User: The target is a bacterial DUF3800 domain-containing protein, and the starting design is a 66-residue minibinder.

Target: MHFFYLDEAGCNLRDLQNDEAPIFVLGGIIVKDKGWNKTHGEFEKIINVYFNNVVPNNFELHSHELLSPNGDGHFAGHERASRNKLAIDLLTLLQTRGHQVFLHAIDKNKLHAYDVAPIRNKEHVELKTPYLLCYDNGITTIEWFVKERLGSTARGMVIIDEKDGLKIEIEELTKHRRFHPTKTKRVKWISEFSYPIDSEKNPMVQLSDLVCFTTKKYLGIENGYHDAYPKVAKEFFRDLYSIIDDRLIKKGIVAEEGRHAAAFNDFMRDVTPKPRNGWKTRRY

Starting design: LREELKEVAREMRRIFRRIRREGGGSPEVEMVLDHLELMLAAESEYEILWLYIKYIAAYHAWKRSQ

Modelled complex:
Amino acid sequence: MHFFYLDEAGCNLRDLQNDEAPIFVLGGIIVKDKGWNKTHGEFEKIINVYFNNVVPNNFELHSHELLSPNGDGHFAGHERASRNKLAIDLLTLLQTRGHQVFLHAIDKNKLHAYDVAPIRNKEHVELKTPYLLCYDNGITTIEWFVKERLGSTARGMVIIDEKDGLKIEIEELTKHRRFHPTKTKRVKWISEFSYPIDSEKNPMVQLSDLVCFTTKKYLGIENGYHDAYPKVAKEFFRDLYSIIDDRLIKKGIVAEEGRHAAAFNDFMRDVTPKPRNGWKTRRY
Amino acid sequence: LREELKEVAREMRRIFRRIRREGGGSPEVEMVLDHLELMLAAESEYEILWLYIKYIAAYHAWKRSQ
């Protein structure tokens, strides 16, 4: 059994109004059941070392608190170099534990700029569309990975934070894809439904949060939304994203999955943010 | 969400049916109308949203052809 720990970054209507970085990211880490306990233990060791074995009660890693300019929450006033090292150490677990990553993304400004009927300005469509697009591509990517890379006897399960506001929609989408009216379109290698969990108790969801946050930041940098960031911050997020990119199950962020009409493929490529060519060696 | 997207589909179908009647018929118009009919027949929120996105792509292909 392989677990797909799904998280998101940028699923907020206030991002469009705030104008800071309209990048939506969906995805996370892939964990085989046999390797779970060791990765859990290694995560806890890294956290214990950072806090000198005095970890705050009910500690939960929030990447926006860890990687804010001055630190927030449990990281308020902590040295930036120490906080940056923790982020590197946590993402390096993906390499040392052999965990792979799945990612999809939408540029909400590109999506919003499409000239369609009035529905496009309705709040609930703007909230749901990026998530549902990325999750539909995500189901296709997960099915492909389990079937073609893991083998015909393997199975996958999508794990989500129980606090996710789109839990019902995720369950409906997964059900639709498993029980699609067209039998040849049915997914078979993904379990019947996604499984919600408490992120406070699960390091894998917290690692997926760090993956999605880092990806959102770097896609924002590479797509011109963070031009005001200091050079050292841009280089730091490039280096963090390089760790994630090395673990992707696809070559880079995929714009579309499966066979589609040319018009739809052009649309998906237009709304899918990617690092620009040559990003690994980019100077800021 | 589903009922809101069906309202949009009915309005746009009326508009594109008029375009077709008034001599503006084309493969692009037929593709737009095909997706609108599928949206109106959709029974799940996933299905209608997926078809709506395909409609958006078809609409922009038609708009570029004008």

How does the binder sit?

Reply: Mostly on its third helix. Binder residues L49, W50, I53 and A57 meet a largely hydrophobic surface including the target's L132, L133, F264 and F267, while binder E45 pairs with target K128. The first helix rests against a target loop at I119. Throughout, residues numbered above 100 are the target's and the rest are the binder's. All structures and outcomes here are computed, with no experimental check.

User: The first round is Y46R. Y46, on the third helix, lies against L173 and H176. How does the change affect recognition of the target?

Reply: Predicted recognition suffers. R46 forms a salt bridge with E172 but leaves both earlier partners, and I53 loses F267. The charge pair apparently cannot replace the ring's packing.

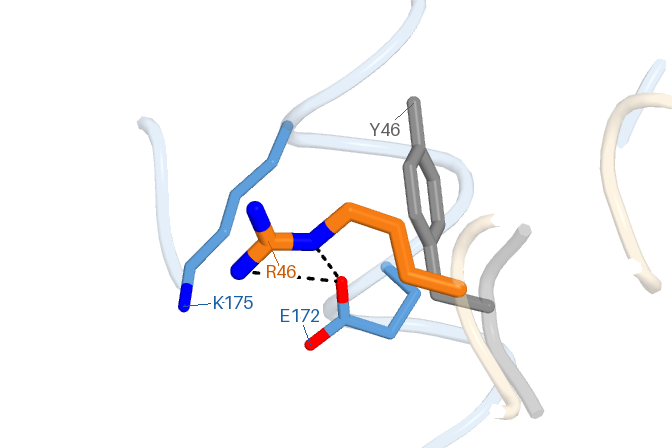
Y46R near target E172 and K175, with the old binder laid onto the new pose, the old side chain gray, the new one orange and target residues blue. Throughout, dashed lines are the polar contacts of just the one model drawn; only those that persist from model to model count as bonds in the text.

User: W50, on the same helix, touches L133, D136 and F264. Is W50F an improvement on the best design so far?

Reply: Yes, a predicted improvement, so it is kept. F50 reaches the same residues, while M31 gains contact with A261 and H60 hydrogen-bonds to the backbone of Y114. The smaller ring may let the helix settle more comfortably.

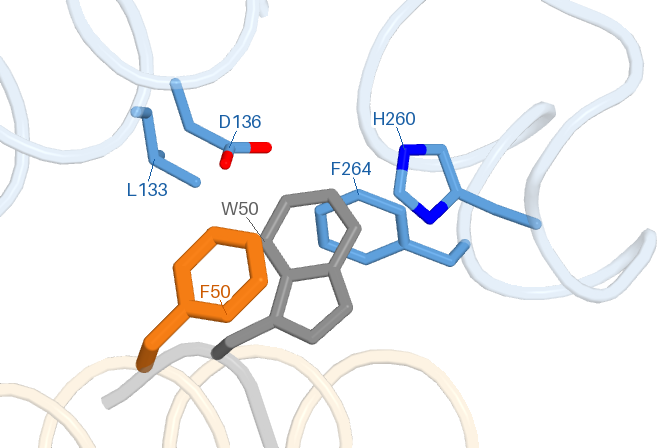
W50F with target L133, D136, H260 and F264.

User: R64, near the end of the third helix, has no lasting target contact. Which way does binding move with R64Y?

Reply: Downward in the prediction, so R64 stays. Y64 finds no stable partner either, and the contacts do not explain the decline.

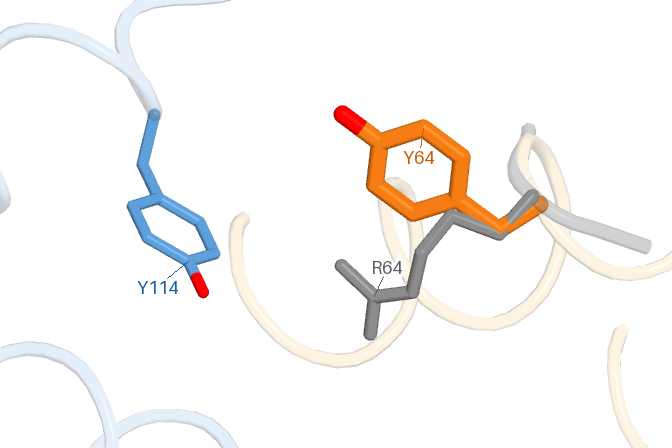
R64Y with target Y114.

User: E4, in the first helix, lies against I119 and R120 and hydrogen-bonds to N121 and the backbone of R120 and N121. Does E4V leave affinity intact?

Reply: No, predicted affinity drops. V4 only grazes R120 and N121, and K54 loses a hydrogen bond to H260. Valine's side chain is short and cannot accept hydrogen bonds, which probably loosens the hold on this loop.

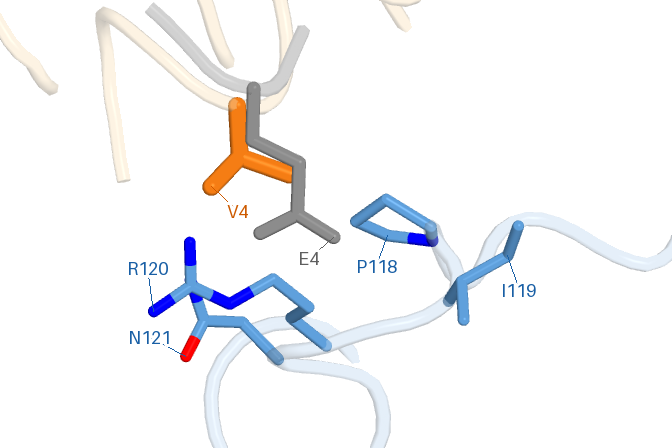
E4V with target P118, I119, R120 and N121.

User: L49 nestles among V125, K128 and L132. How does L49V affect the thermodynamic favourability of binding?

Reply: It falls sharply in the prediction. V49 touches T129 and L132, the binder shifts, and E4 loses hydrogen bonds to the loop. The shorter, branched side chain seems unable to fill leucine's space.

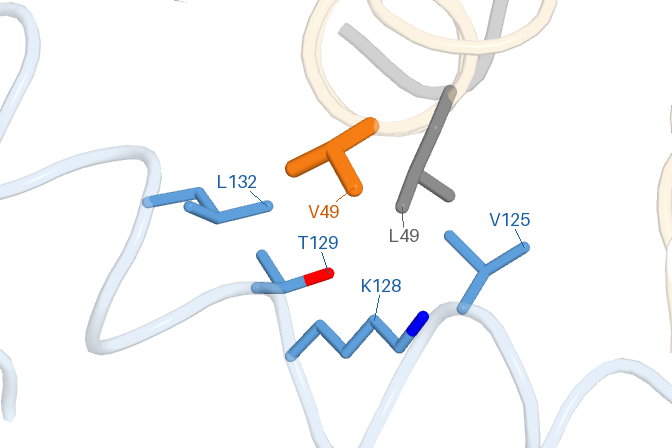
L49V with target V125, K128, T129 and L132.

User: I56, further along the third helix, rests on Y114. What does I56K do to recognition?

Reply: Predicted recognition improves greatly, and K56 joins F50 in the best design so far. It forms a salt bridge with D115 and lies against V116. Lysine plausibly suits this loop because it offers both a hydrocarbon stem for packing and a positive tip for the aspartate.

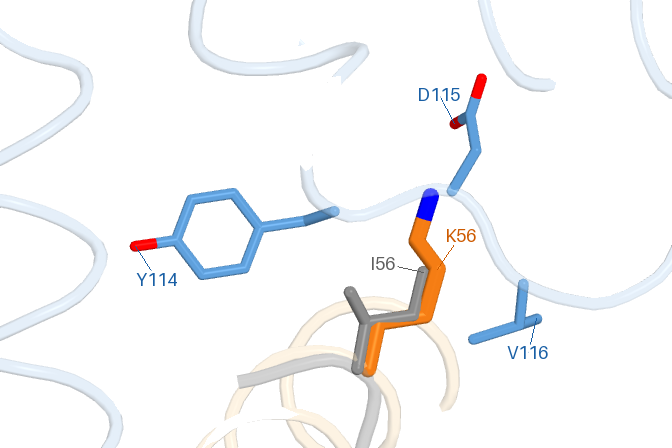
I56K with target Y114, D115 and V116.

User: Its neighbour Y55 only brushes V116. Does Y55F beat the best design so far?

Reply: No, they are predicted to be roughly equal, and Y55 stays. F55 and M12 now pack against V116, while Y52 loses V125. The hydroxyl appears to contribute little.

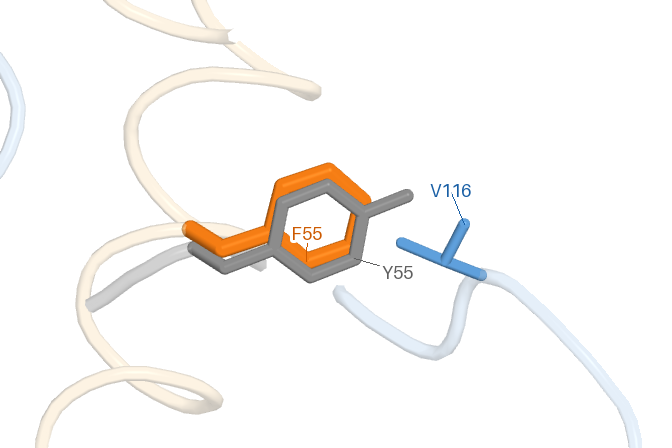
Y55F with target V116.

User: This round combines E4A, E45A and K56R. E4 holds the loop from I119 to N121, E45 pairs with K128 while sitting near the like-charged E169, and K56 meets D115 and V116. Which way does binding go?

Reply: Steeply downward in the prediction. No reliable binding arrangement emerges, so there are no new contacts to interpret. The alanines remove polar links, which may matter, but no single change can be blamed.

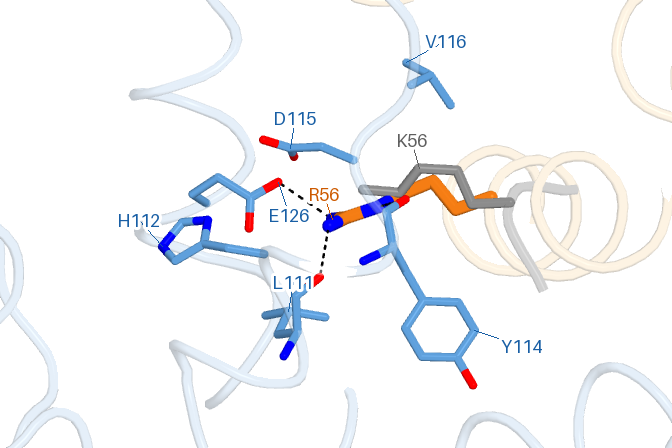
K56R with target L111, H112, Y114, D115, V116 and E126.

User: F50 now touches D136 and F264. Is affinity intact if F50W restores tryptophan?

Reply: No, computed affinity drops, and F50 stays. W50 adds contact with L133, but touching more does not necessarily mean fitting better. Its extra bulk may be the problem.

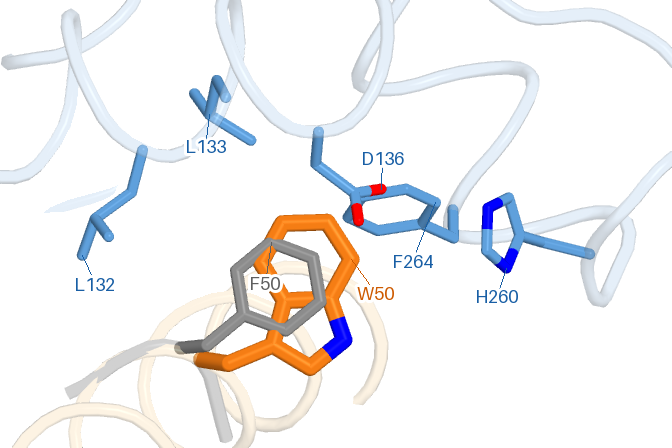
F50W with target L132, L133, D136, H260 and F264.

User: L49 still sits among V125, K128 and L132. What does L49Y do to the favourability of binding?

Reply: It is predicted to fall a long way. Y49 packs against V125, T129 and L132 and hydrogen-bonds to T129, but E4 loses its bonds to N121. With both valine and tyrosine faring badly, the site seems to need leucine's size and shape.

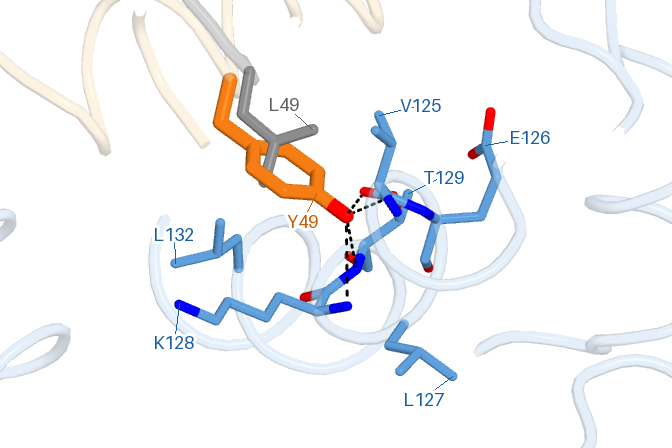
L49Y with target V125, E126, L127, K128, T129 and L132.

User: E45, at the start of the third helix, pairs with K128 and lies near E169. How does E45S affect recognition?

Reply: Predicted recognition suffers badly, with no dependable placement of the binder. Serine is short and uncharged, so losing the attraction to K128 probably outweighs any relief from repulsion by E169. Losing E45 might also account for the earlier triple change's outcome.

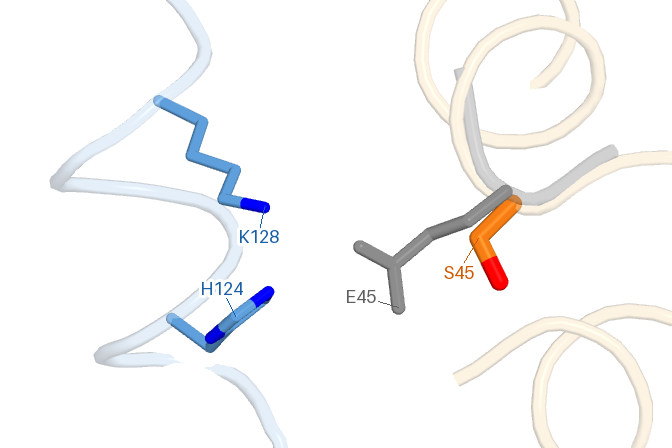
E45S with target H124 and K128, the variant laid onto the earlier design's pose.

User: This round makes M31A, H35V and S44T. In the second helix, M31 touches H260 and A263, and H35 grazes H260. S44, in a loop, has no regular partner. Is this better than the best design so far?

Reply: Yes, a predicted improvement, and all three are carried forward. None of the new residues steadily touches the target, but F50 gains contact with H260. Trimming the second helix may make room there, though no change can be credited individually.

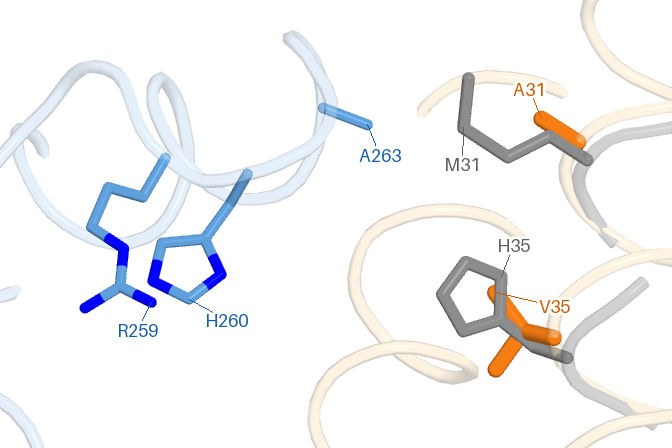
M31A and H35V with target R259, H260 and A263.

User: In this new setting, F50 touches D136, H260 and F264. Which way does F50W move binding?

Reply: Downward again in the prediction. W50 trades H260 for L133, E47 loses H176, and H60 loses a hydrogen bond to the backbone of D115. The K56 salt bridge with D115, which had lapsed, returns but evidently does not compensate. Phenylalanine's smaller ring still appears to fit better.

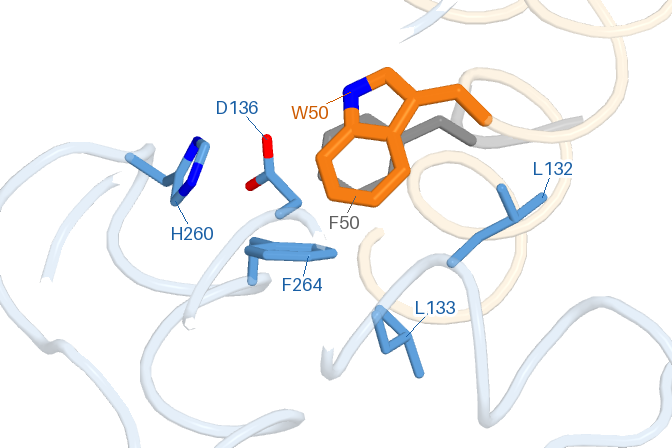
F50W with target L132, L133, D136, H260 and F264.

User: Consider L1M, E4A and A61L together. L1, at the binder's tip, touches N121 and V125, E4 hydrogen-bonds to the target loop, and A61, in the third helix, skims A263. Does affinity hold?

Reply: No, predicted affinity drops steeply. L61 packs against A263, but M1 keeps only V125 and A4 hardly reaches R120. The E45 salt bridge and H60's bond to D115 also disappear. E4A is a plausible contributor, given E4V, but it is not isolated here.

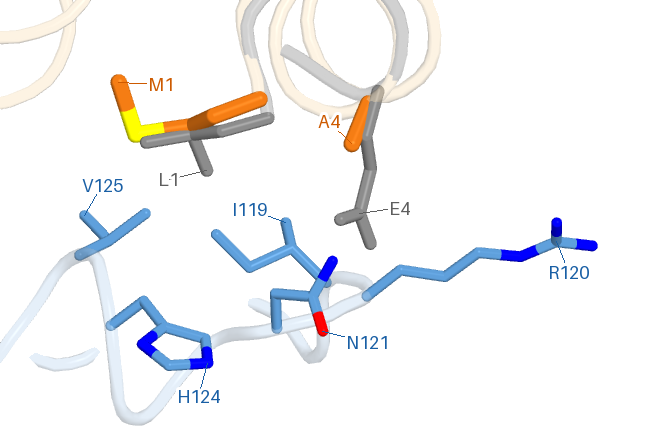
E4A and L1M with target I119, R120, N121, H124 and V125.

User: E47, early in the third helix, rests on H176. How does E47D affect the favourability of binding?

Reply: It is essentially unaffected in the prediction, and E47 stays. D47 lightly touches H176, H180 and P181. New links, including D34 with R259 and Y46 with E172, may offset the loss of F50's and K54's contacts with H260 and of E45's salt bridge. That bridge alone may therefore not explain why E45 matters.

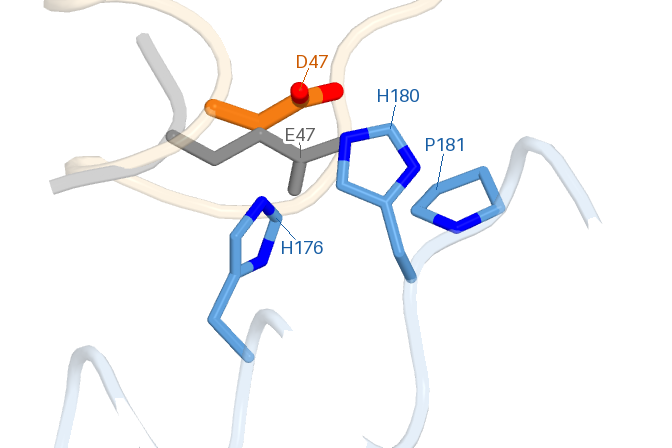
E47D with target H176, H180 and P181.

User: Y52, midway along the third helix, spans V116, I119 and V125. What does Y52L do to recognition?

Reply: Predicted recognition suffers greatly. L52 keeps I119 and V125 but misses V116. Although K56 pairs with D115 again, E4 loses part of its hold on the loop and K54 loses its hydrogen bond to H260. The broad ring probably supports the loop in a way leucine cannot.

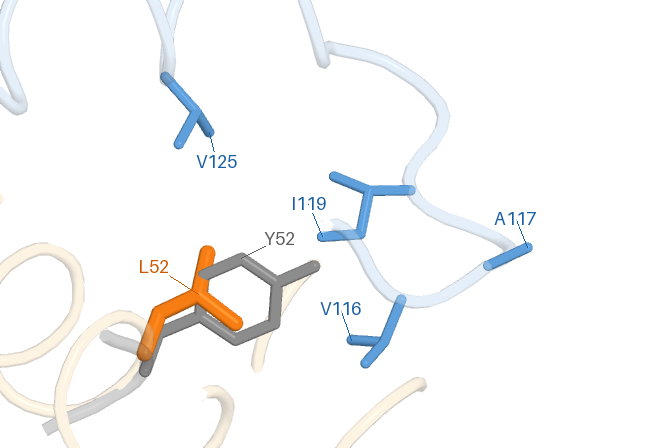
Y52L with target V116, A117, I119 and V125.

User: Which design is best overall, and what does this target want?

Reply: The best carries M31A, H35V, S44T, W50F and I56K. It is predicted to bind far better than the start, with a confidently modelled interface.

Final design: LREELKEVAREMRRIFRRIRREGGGSPEVEAVLDVLELMLAAETEYEILFLYIKYKAAYHAWKRSQ

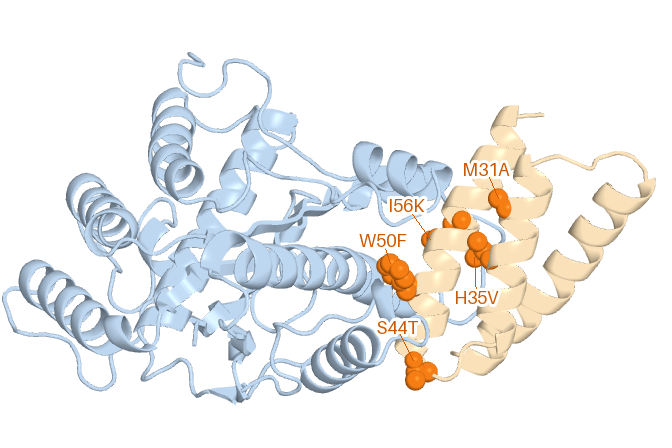
The whole final complex, with the target pale blue, the binder pale orange and side chains that differ from the start as orange spheres.

The predictions favor a third helix with closely fitted hydrophobic side chains: leucine at 49 against V125 and L132, phenylalanine at 50 against H260 and F264, and tyrosine at 52 across V116, I119 and V125. Tyrosine is also preferred at 46, beside L173 and H176. I53 and A57 complete the packing near F267, though neither is varied.

Around that core, they favor glutamate at 4 to hydrogen-bond with the R120 and N121 loop, glutamate at 45 facing K128, and lysine at 56 beside V116 and D115, although its salt bridge is absent from the final model. Smaller residues at 31 and 35 are favored only as a package with T44. Positions 47 and 55 tolerate the conservative changes tried.

The predictions argue against removing either of those glutamates, shrinking or enlarging L49, restoring tryptophan at 50, replacing the rings at 46 and 52 with arginine and leucine respectively, or putting tyrosine at 64. An added salt bridge or hydrogen bond does not appear to make up for a poorer fit.